# Reading a minibinder's interface with a DUF4404 protein

The surface this binder covers is largely helical and hydrophobic, with leucines, valines and phenylalanines bordered by charged side chains. It belongs to the target, a DUF4404 family protein from a Myxococcales bacterium, or possibly one domain of that protein.

Target sequence: MPKDTLREALAALHTELGSAETLDDESRKLLADTLMEIAEALDQGAEAVEDSDDSLGDRFRAAVDRFEGDHPDLMSAVARVAEALGAAGI

Starting binder sequence: SSVVEEFEEIAKAIEKTDPEGARTFREVFPILMRIYRARLRGINRRVLSRAERRRLRELVGRLPAIHLMKMLFLLMRMLRILRKVIRARRRRQ

The predicted pose of the binder on its target:
Amino acid sequence: MPKDTLREALAALHTELGSAETLDDESRKLLADTLMEIAEALDQGAEAVEDSDDSLGDRFRAAVDRFEGDHPDLMSAVARVAEALGAAGI
Amino acid sequence: SSVVEEFEEIAKAIEKTDPEGARTFREVFPILMRIYRARLRGINRRVLSRAERRRLRELVGRLPAIHLMKMLFLLMRMLRILRKVIRARRRRQ
């Protein structure tokens, strides 16, 4: 069931992030900056969204890669959420 | 599950352990939803004012990393849906 799979993946992510205690401020700033960059790109219009799928994807990937490099135990939880999002797209 | 349903499930889970963080999380999401709905409707101009962008930055700056990651996954889901809609619309033109 895709909904159950997504719920399980989100729960696993929550558990891993919570049990890893406080992430350092640098990782938090990277995630915040990435969120703001994507939101700003979305607010530029539909052409920015379409043209930006490579650029926004690259920025998101860089943020995730840096985050995973600093917190390797989170990699499988992130992958499970990504898989669940793909499956929910049916 | 719609993006709104996913948001509500996540926000409820946050409320159990971090009620103040959940409040901030619930303040960020409507701002992103305004942009998302505009793009779904084909509106192709900026939605957020300078003040609203500043407020969004302030709210985002108050979120811990775990909530930021969850918001990022919601935002990437919005992007995936928008890309499908926008590309389908252009193929019909």

The binder has 93 residues in four helices, with helix 4 making most of the contacts. Every structure and every effect on binding described here is computed rather than measured. Each variant is built on the current lead, the best design so far, and compared with it.

## Arg45His and Arg57Tyr

Binder Arg45, in a loop, only grazes target Asp43, while Arg57 in helix 3 rests against target Met36. What happens when they become histidine and tyrosine?

Result: The variant ranks about the same, and the starting design remains the lead. His45 stays marginal and Tyr57 still meets Met36, suggesting that neither contact requires arginine.

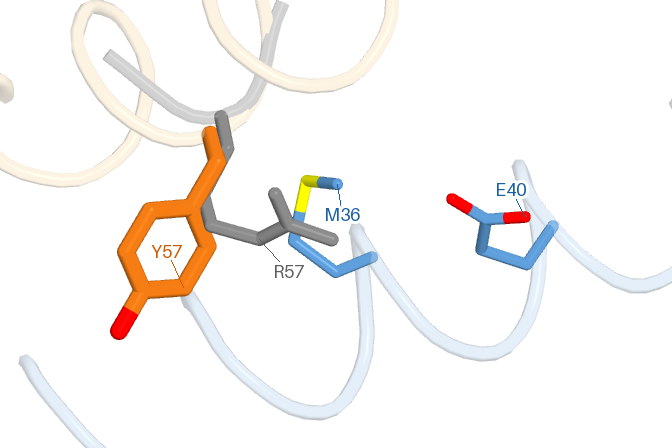
Arg57Tyr near target Met36 and Glu40, with the old side chain in gray, the new one in orange and target residues in blue. These views use one predicted model apiece and draw its polar contacts as dashes; the discussion ignores those that don't recur across predictions.

## Leu79Val

Leu79, in binder helix 4, lies against target Ile38, Leu42 and Leu56. How does a shorter, branched hydrophobe fare here?

Result: It ranks better and becomes the current lead. Val79 keeps Leu42 and Leu56, while binder Met76 picks up the contact with Ile38. The smaller side chain may let neighbouring residues settle more comfortably against the target.

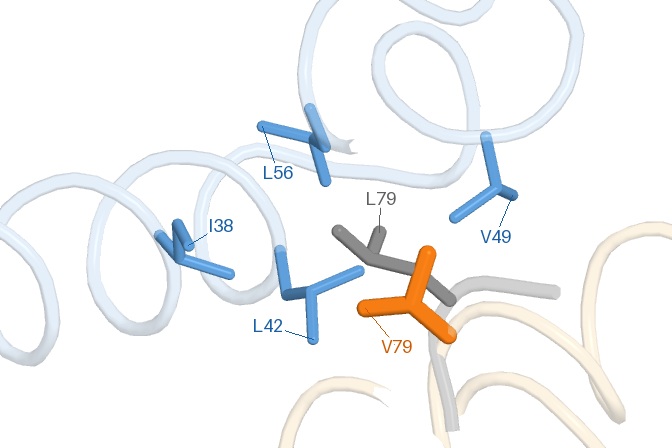
Leu79Val with target Ile38, Leu42, Val49 and Leu56.

## Leu68Tyr

Near the start of helix 4, binder Leu68 touches target Arg28, Leu31 and Ala32. What does a tyrosine ring do in its place?

Result: The variant ranks far worse and is dropped. Tyr68 touches the same residues, so its partners alone do not explain the fall. A rigid ring with a polar tip may fit poorly so close to the target helix.

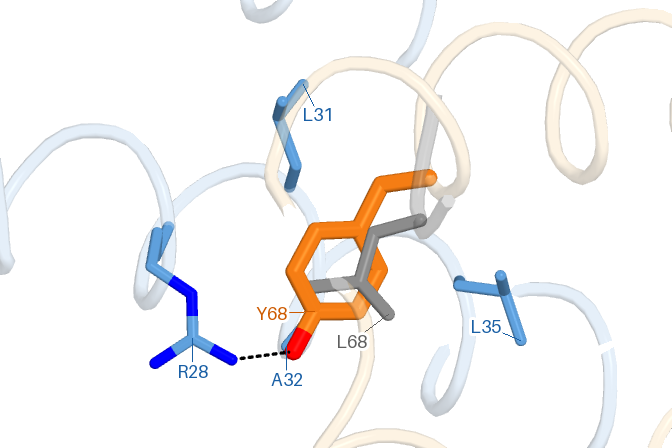
Leu68Tyr with target Arg28, Leu31, Ala32 and Leu35.

## Lys70Glu

Binder Lys70, also in helix 4, donates a hydrogen bond to target His14. What follows from reversing its charge?

Result: Glutamate ranks better, and the lead now carries it. Glu70 also hydrogen-bonds to His14 and lies against both that residue and target Leu13, while binder helix 1 gains contacts with target Leu6, Leu10 and Leu85. Histidine can donate or accept a hydrogen bond, and a carboxylate may be the better partner here.

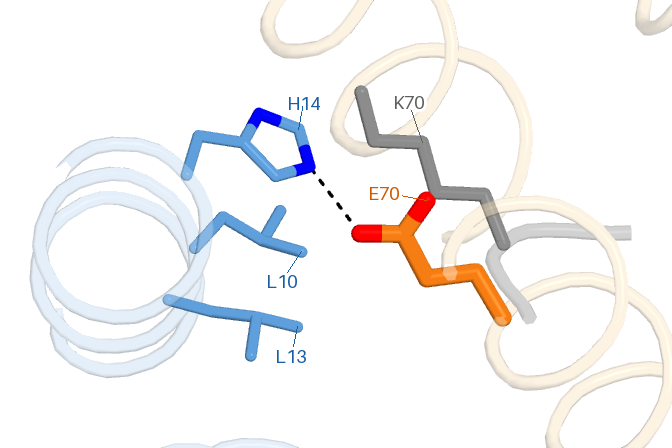
Lys70Glu with target Leu10, Leu13 and His14.

## Met69Ile and Phe73Tyr

These binder residues sit a turn apart in helix 4. Met69 touches target Leu31, Val64 and Phe67, and Phe73 nestles among target Phe60, Val78, Val81, Ala82 and Leu85. How do isoleucine and tyrosine compare?

Result: Together they rank far worse, so the lead stands. Ile69 loses Val64, and Tyr73 retains only Leu85. The hydroxyl may be unwelcome in this nonpolar pocket, though either replacement could account for the damage.

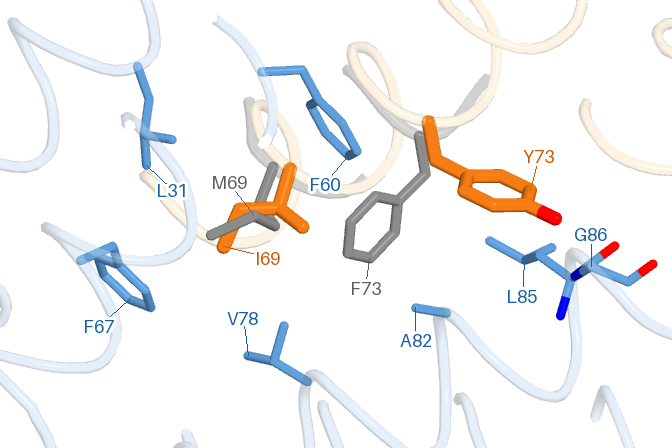
Phe73Tyr and Met69Ile with target Leu31, Phe60, Phe67, Val78, Ala82 and Leu85.

## Glu9Lys

In binder helix 1, Glu9 leans on target Leu6 and Arg7 and forms a salt bridge with the arginine. What is the effect of lysine here?

Result: This variant ranks worse and is set aside. Lys9 loses those contacts and merely brushes target Lys3. A positive charge near Lys3 and Arg7 is probably repelled.

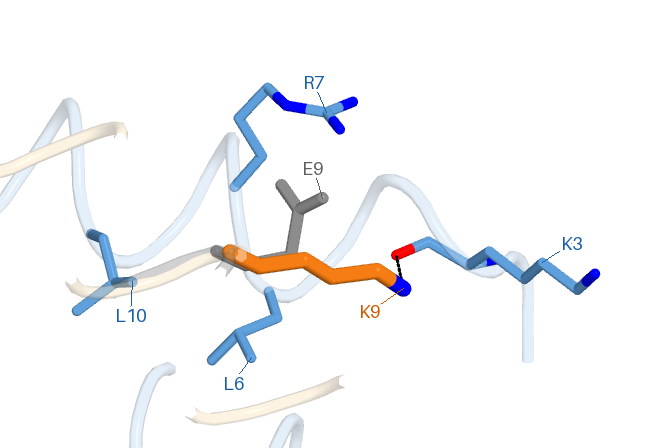
Glu9Lys with target Lys3, Leu6, Arg7 and Leu10.

## Glu9Ile and Arg77Lys

Binder Glu9, with its salt bridge to target Arg7, now becomes isoleucine. In helix 4, Arg77, which hydrogen-bonds to the backbone of target Leu85, becomes lysine. How does the pair do?

Result: The pair ranks better, and both replacements enter the lead. Ile9 lies against target Lys3, Leu6 and Arg7, while Lys77 preserves the backbone bond. Nonpolar contact with the leucine and the carbon stems of the basic residues may make up for the salt bridge, but the credit cannot be assigned to either replacement alone.

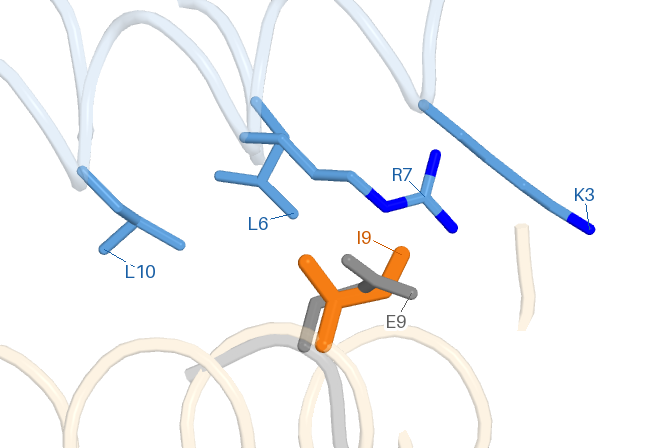
Glu9Ile with target Lys3, Leu6, Arg7 and Leu10.

## Arg80Met

Binder Arg80, in helix 4, hydrogen-bonds to the backbone of target Gly86 and touches Ile90. What changes with uncharged methionine?

Result: The ranking hardly moves, and the lead keeps arginine. Met80 gives up the hydrogen bond but still reaches Ile90, so that bond appears dispensable.

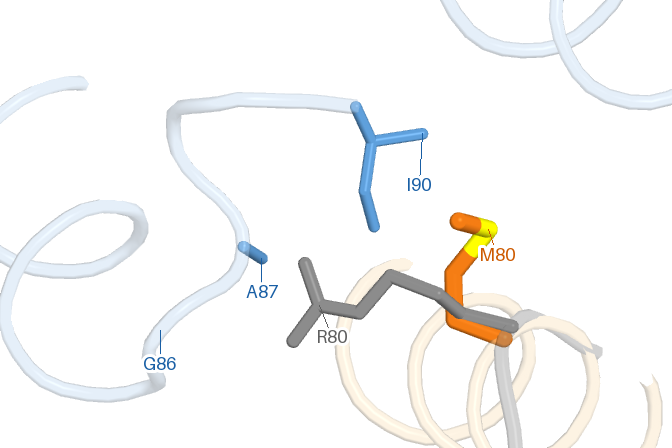
Arg80Met with target Gly86, Ala87 and Ile90.

## Met69Gln

Binder Met69 reaches from helix 4 to target Leu31, Val64 and Phe67. How does glutamine, similar in length but polar, compare?

Result: Glutamine ranks far worse and is discarded. Only the Phe67 contact survives. With no accompanying replacement, the loss traces to position 69, probably because an amide gives up water without finding hydrogen-bond partners among these hydrophobes.

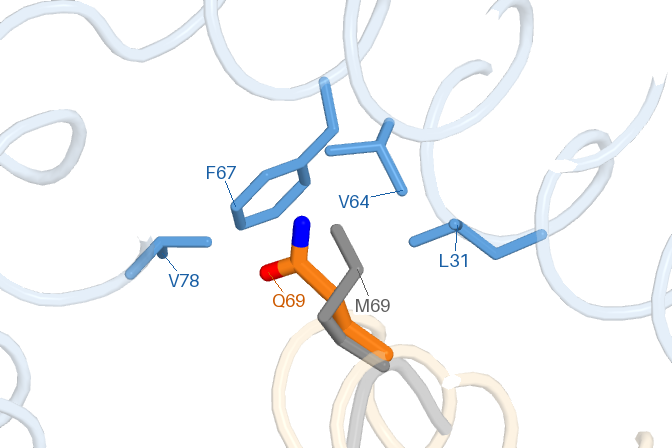
Met69Gln with target Leu31, Val64, Phe67 and Val78.

## Ile35Pro

Ile35, in binder helix 2, contacts target Leu42 and Asp43. What does proline do at this spot?

Result: The variant ranks level with the lead and is not adopted. Pro35 keeps both partners. Proline often disrupts helices, so an unchanged prediction for binding is no assurance that the binder would fold as well.

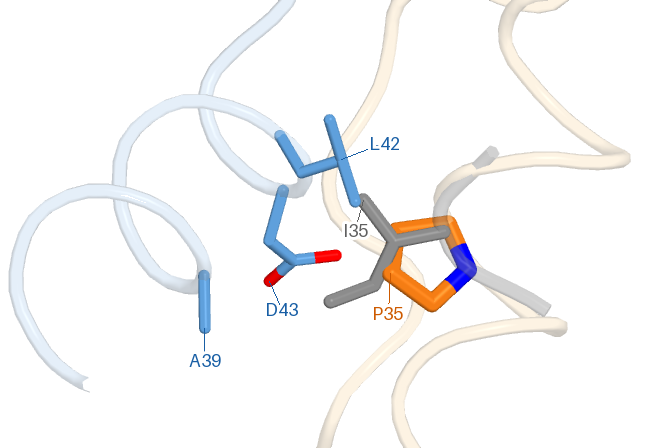
Ile35Pro with target Ala39, Leu42 and Asp43.

## Leu75Phe

Binder Leu75, midway along helix 4, meets target Leu35 and Ile38. What comes of enlarging it to phenylalanine?

Result: There is no real change in rank, so leucine stays. Phe75 extends to target Ala39 and Leu42, but binder Val79 loses Leu42. The ring seems to fit, perhaps trading contact with its neighbour for no net gain.

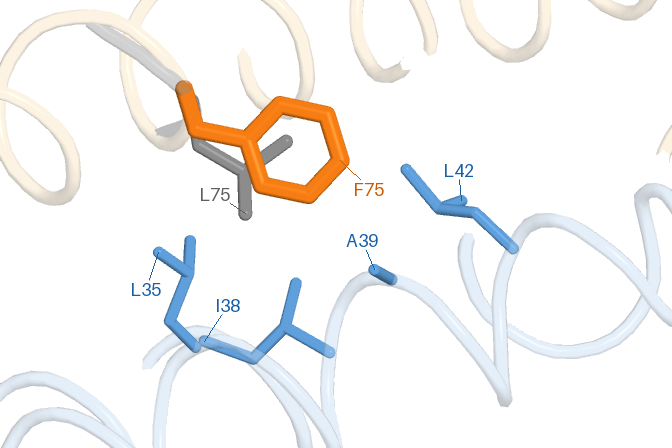
Leu75Phe with target Leu35, Ile38, Ala39 and Leu42.

## Arg53Tyr and Leu68Val

Binder Arg53, in helix 3, only skims target Met36 and Asp43, while Leu68 sits against target Arg28, Leu31 and Ala32. How do tyrosine at 53 and valine at 68 perform?

Result: The two together rank about the same, leaving the lead unchanged. Tyr53 finds target Glu40, and Val68 holds Leu31 and Ala32 but loses Arg28. Position 68 seems to accept a smaller hydrophobe more readily than tyrosine, although the paired replacements could offset each other.

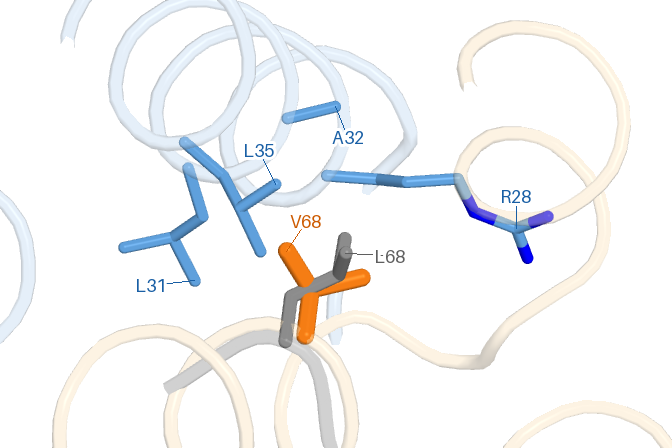
Leu68Val with target Arg28, Leu31, Ala32 and Leu35.

## Phe73Thr and Arg83Glu

Binder Phe73 fills the pocket of target Phe60, Val78, Val81, Ala82 and Leu85. Further along helix 4, Arg83 forms a salt bridge with target Asp54 and hydrogen-bonds to the backbone of Val49 and Asp51. What happens with threonine and glutamate?

Result: This combination ranks far worse and is not kept. Thr73 reaches only Ala82 and Leu85, and Glu83 touches Val49 without any of the polar bonds. An underfilled pocket and an acid facing an acidic loop are both plausible causes, and this variant cannot separate them.

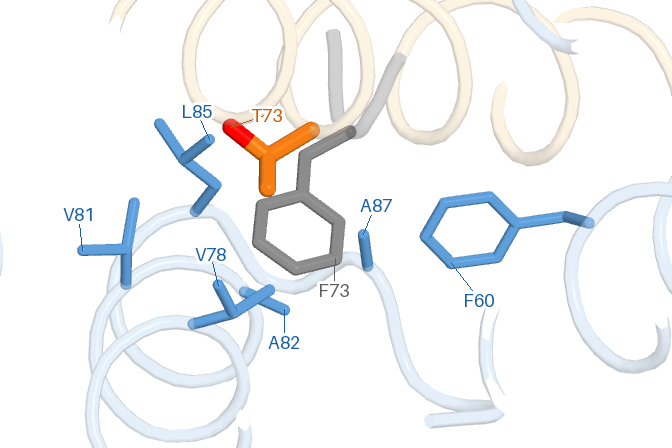
Phe73Thr with target Phe60, Val78, Val81, Ala82 and Leu85.

## Val60Ile

Val60, in binder helix 3, rests on target Ala32 and Met36. What difference does an extra carbon make?

Result: Isoleucine ranks much like valine, which stays in the lead. Ile60 adds target Leu35 to the existing partners, so there seems to be spare room but little reward for filling it.

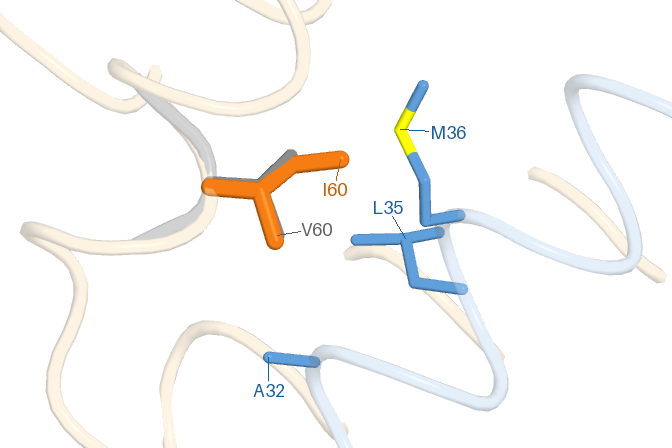
Val60Ile with target Ala32, Leu35 and Met36.

## Val47Thr and Leu72Tyr

Binder Val47, in a loop, hydrogen-bonds through its backbone to target Asp43. Leu72, in helix 4, sits among target Leu31, Thr34, Leu35 and Phe60. How do threonine and tyrosine fare?

Result: The variant ranks far worse, and the lead is retained. Thr47 keeps the backbone bond. Tyr72 leaves Leu31, Thr34 and Leu35 for target Ile38 and Ile90, still touching Phe60, while binder Phe73 and Met76 both lose Phe60. Crowding by the ring is the likelier cause, though it is not tested alone.

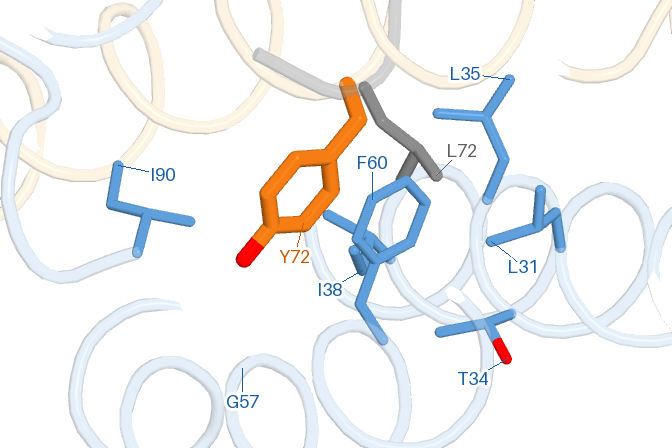
Leu72Tyr with target Leu31, Thr34, Leu35, Ile38, Phe60 and Ile90.

## Val60Trp and Met76Ile

Binder Val60 touches target Ala32 and Met36, while Met76 in helix 4 spans target Ile38, Phe60 and Ile90. What happens when the first becomes tryptophan and the second isoleucine?

Result: The pair ranks worse and is left behind. Trp60 exchanges Ala32 for Leu35, and Ile76 keeps only Ile90. The loss may reflect tryptophan's bulk, isoleucine's shorter reach, or both.

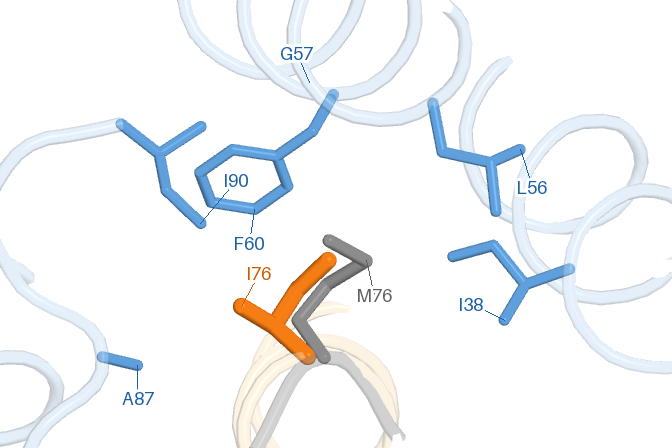
Met76Ile with target Ile38, Phe60 and Ile90.

## The design and what the predictions favor

The best design overall carries Leu79Val, Lys70Glu, Glu9Ile and Arg77Lys. It ranks far better than the starting binder, and its interface is predicted with confidence.

Final binder sequence: SSVVEEFEIIAKAIEKTDPEGARTFREVFPILMRIYRARLRGINRRVLSRAERRRLRELVGRLPAIHLMEMLFLLMKMVRILRKVIRARRRRQ

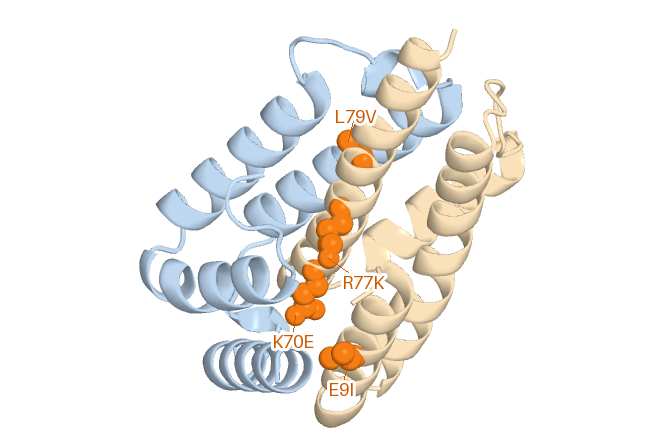
The whole final complex, with the target in pale blue, the binder in pale orange and side chains that differ from the start as orange spheres.

The predictions favor a close-fitting hydrophobic face on binder helix 4. The clearest single-replacement evidence supports methionine at 69, an aliphatic residue at 68 and compact valine at 79. Paired replacements also argue, less decisively, for keeping Leu72, Phe73 and Met76 around target Phe60.

Around that core, the predictions favor glutamate at binder position 70, facing target His14, and isoleucine at 9 together with lysine at 77. Arg83 is worth retaining beside target Asp54, although its contribution is not isolated. Binder positions 35, 45, 53, 57, 75 and 80 appear to tolerate the replacements tried, and 60 accepts isoleucine.

The choices to avoid are glutamine at binder position 69, tyrosine at 68, lysine at 9 near the target's basic residues, and probably tyrosine at 72 or a polar group at 73. Against this target, the models favor matching each side chain's shape and polarity to its site over simply adding bulk.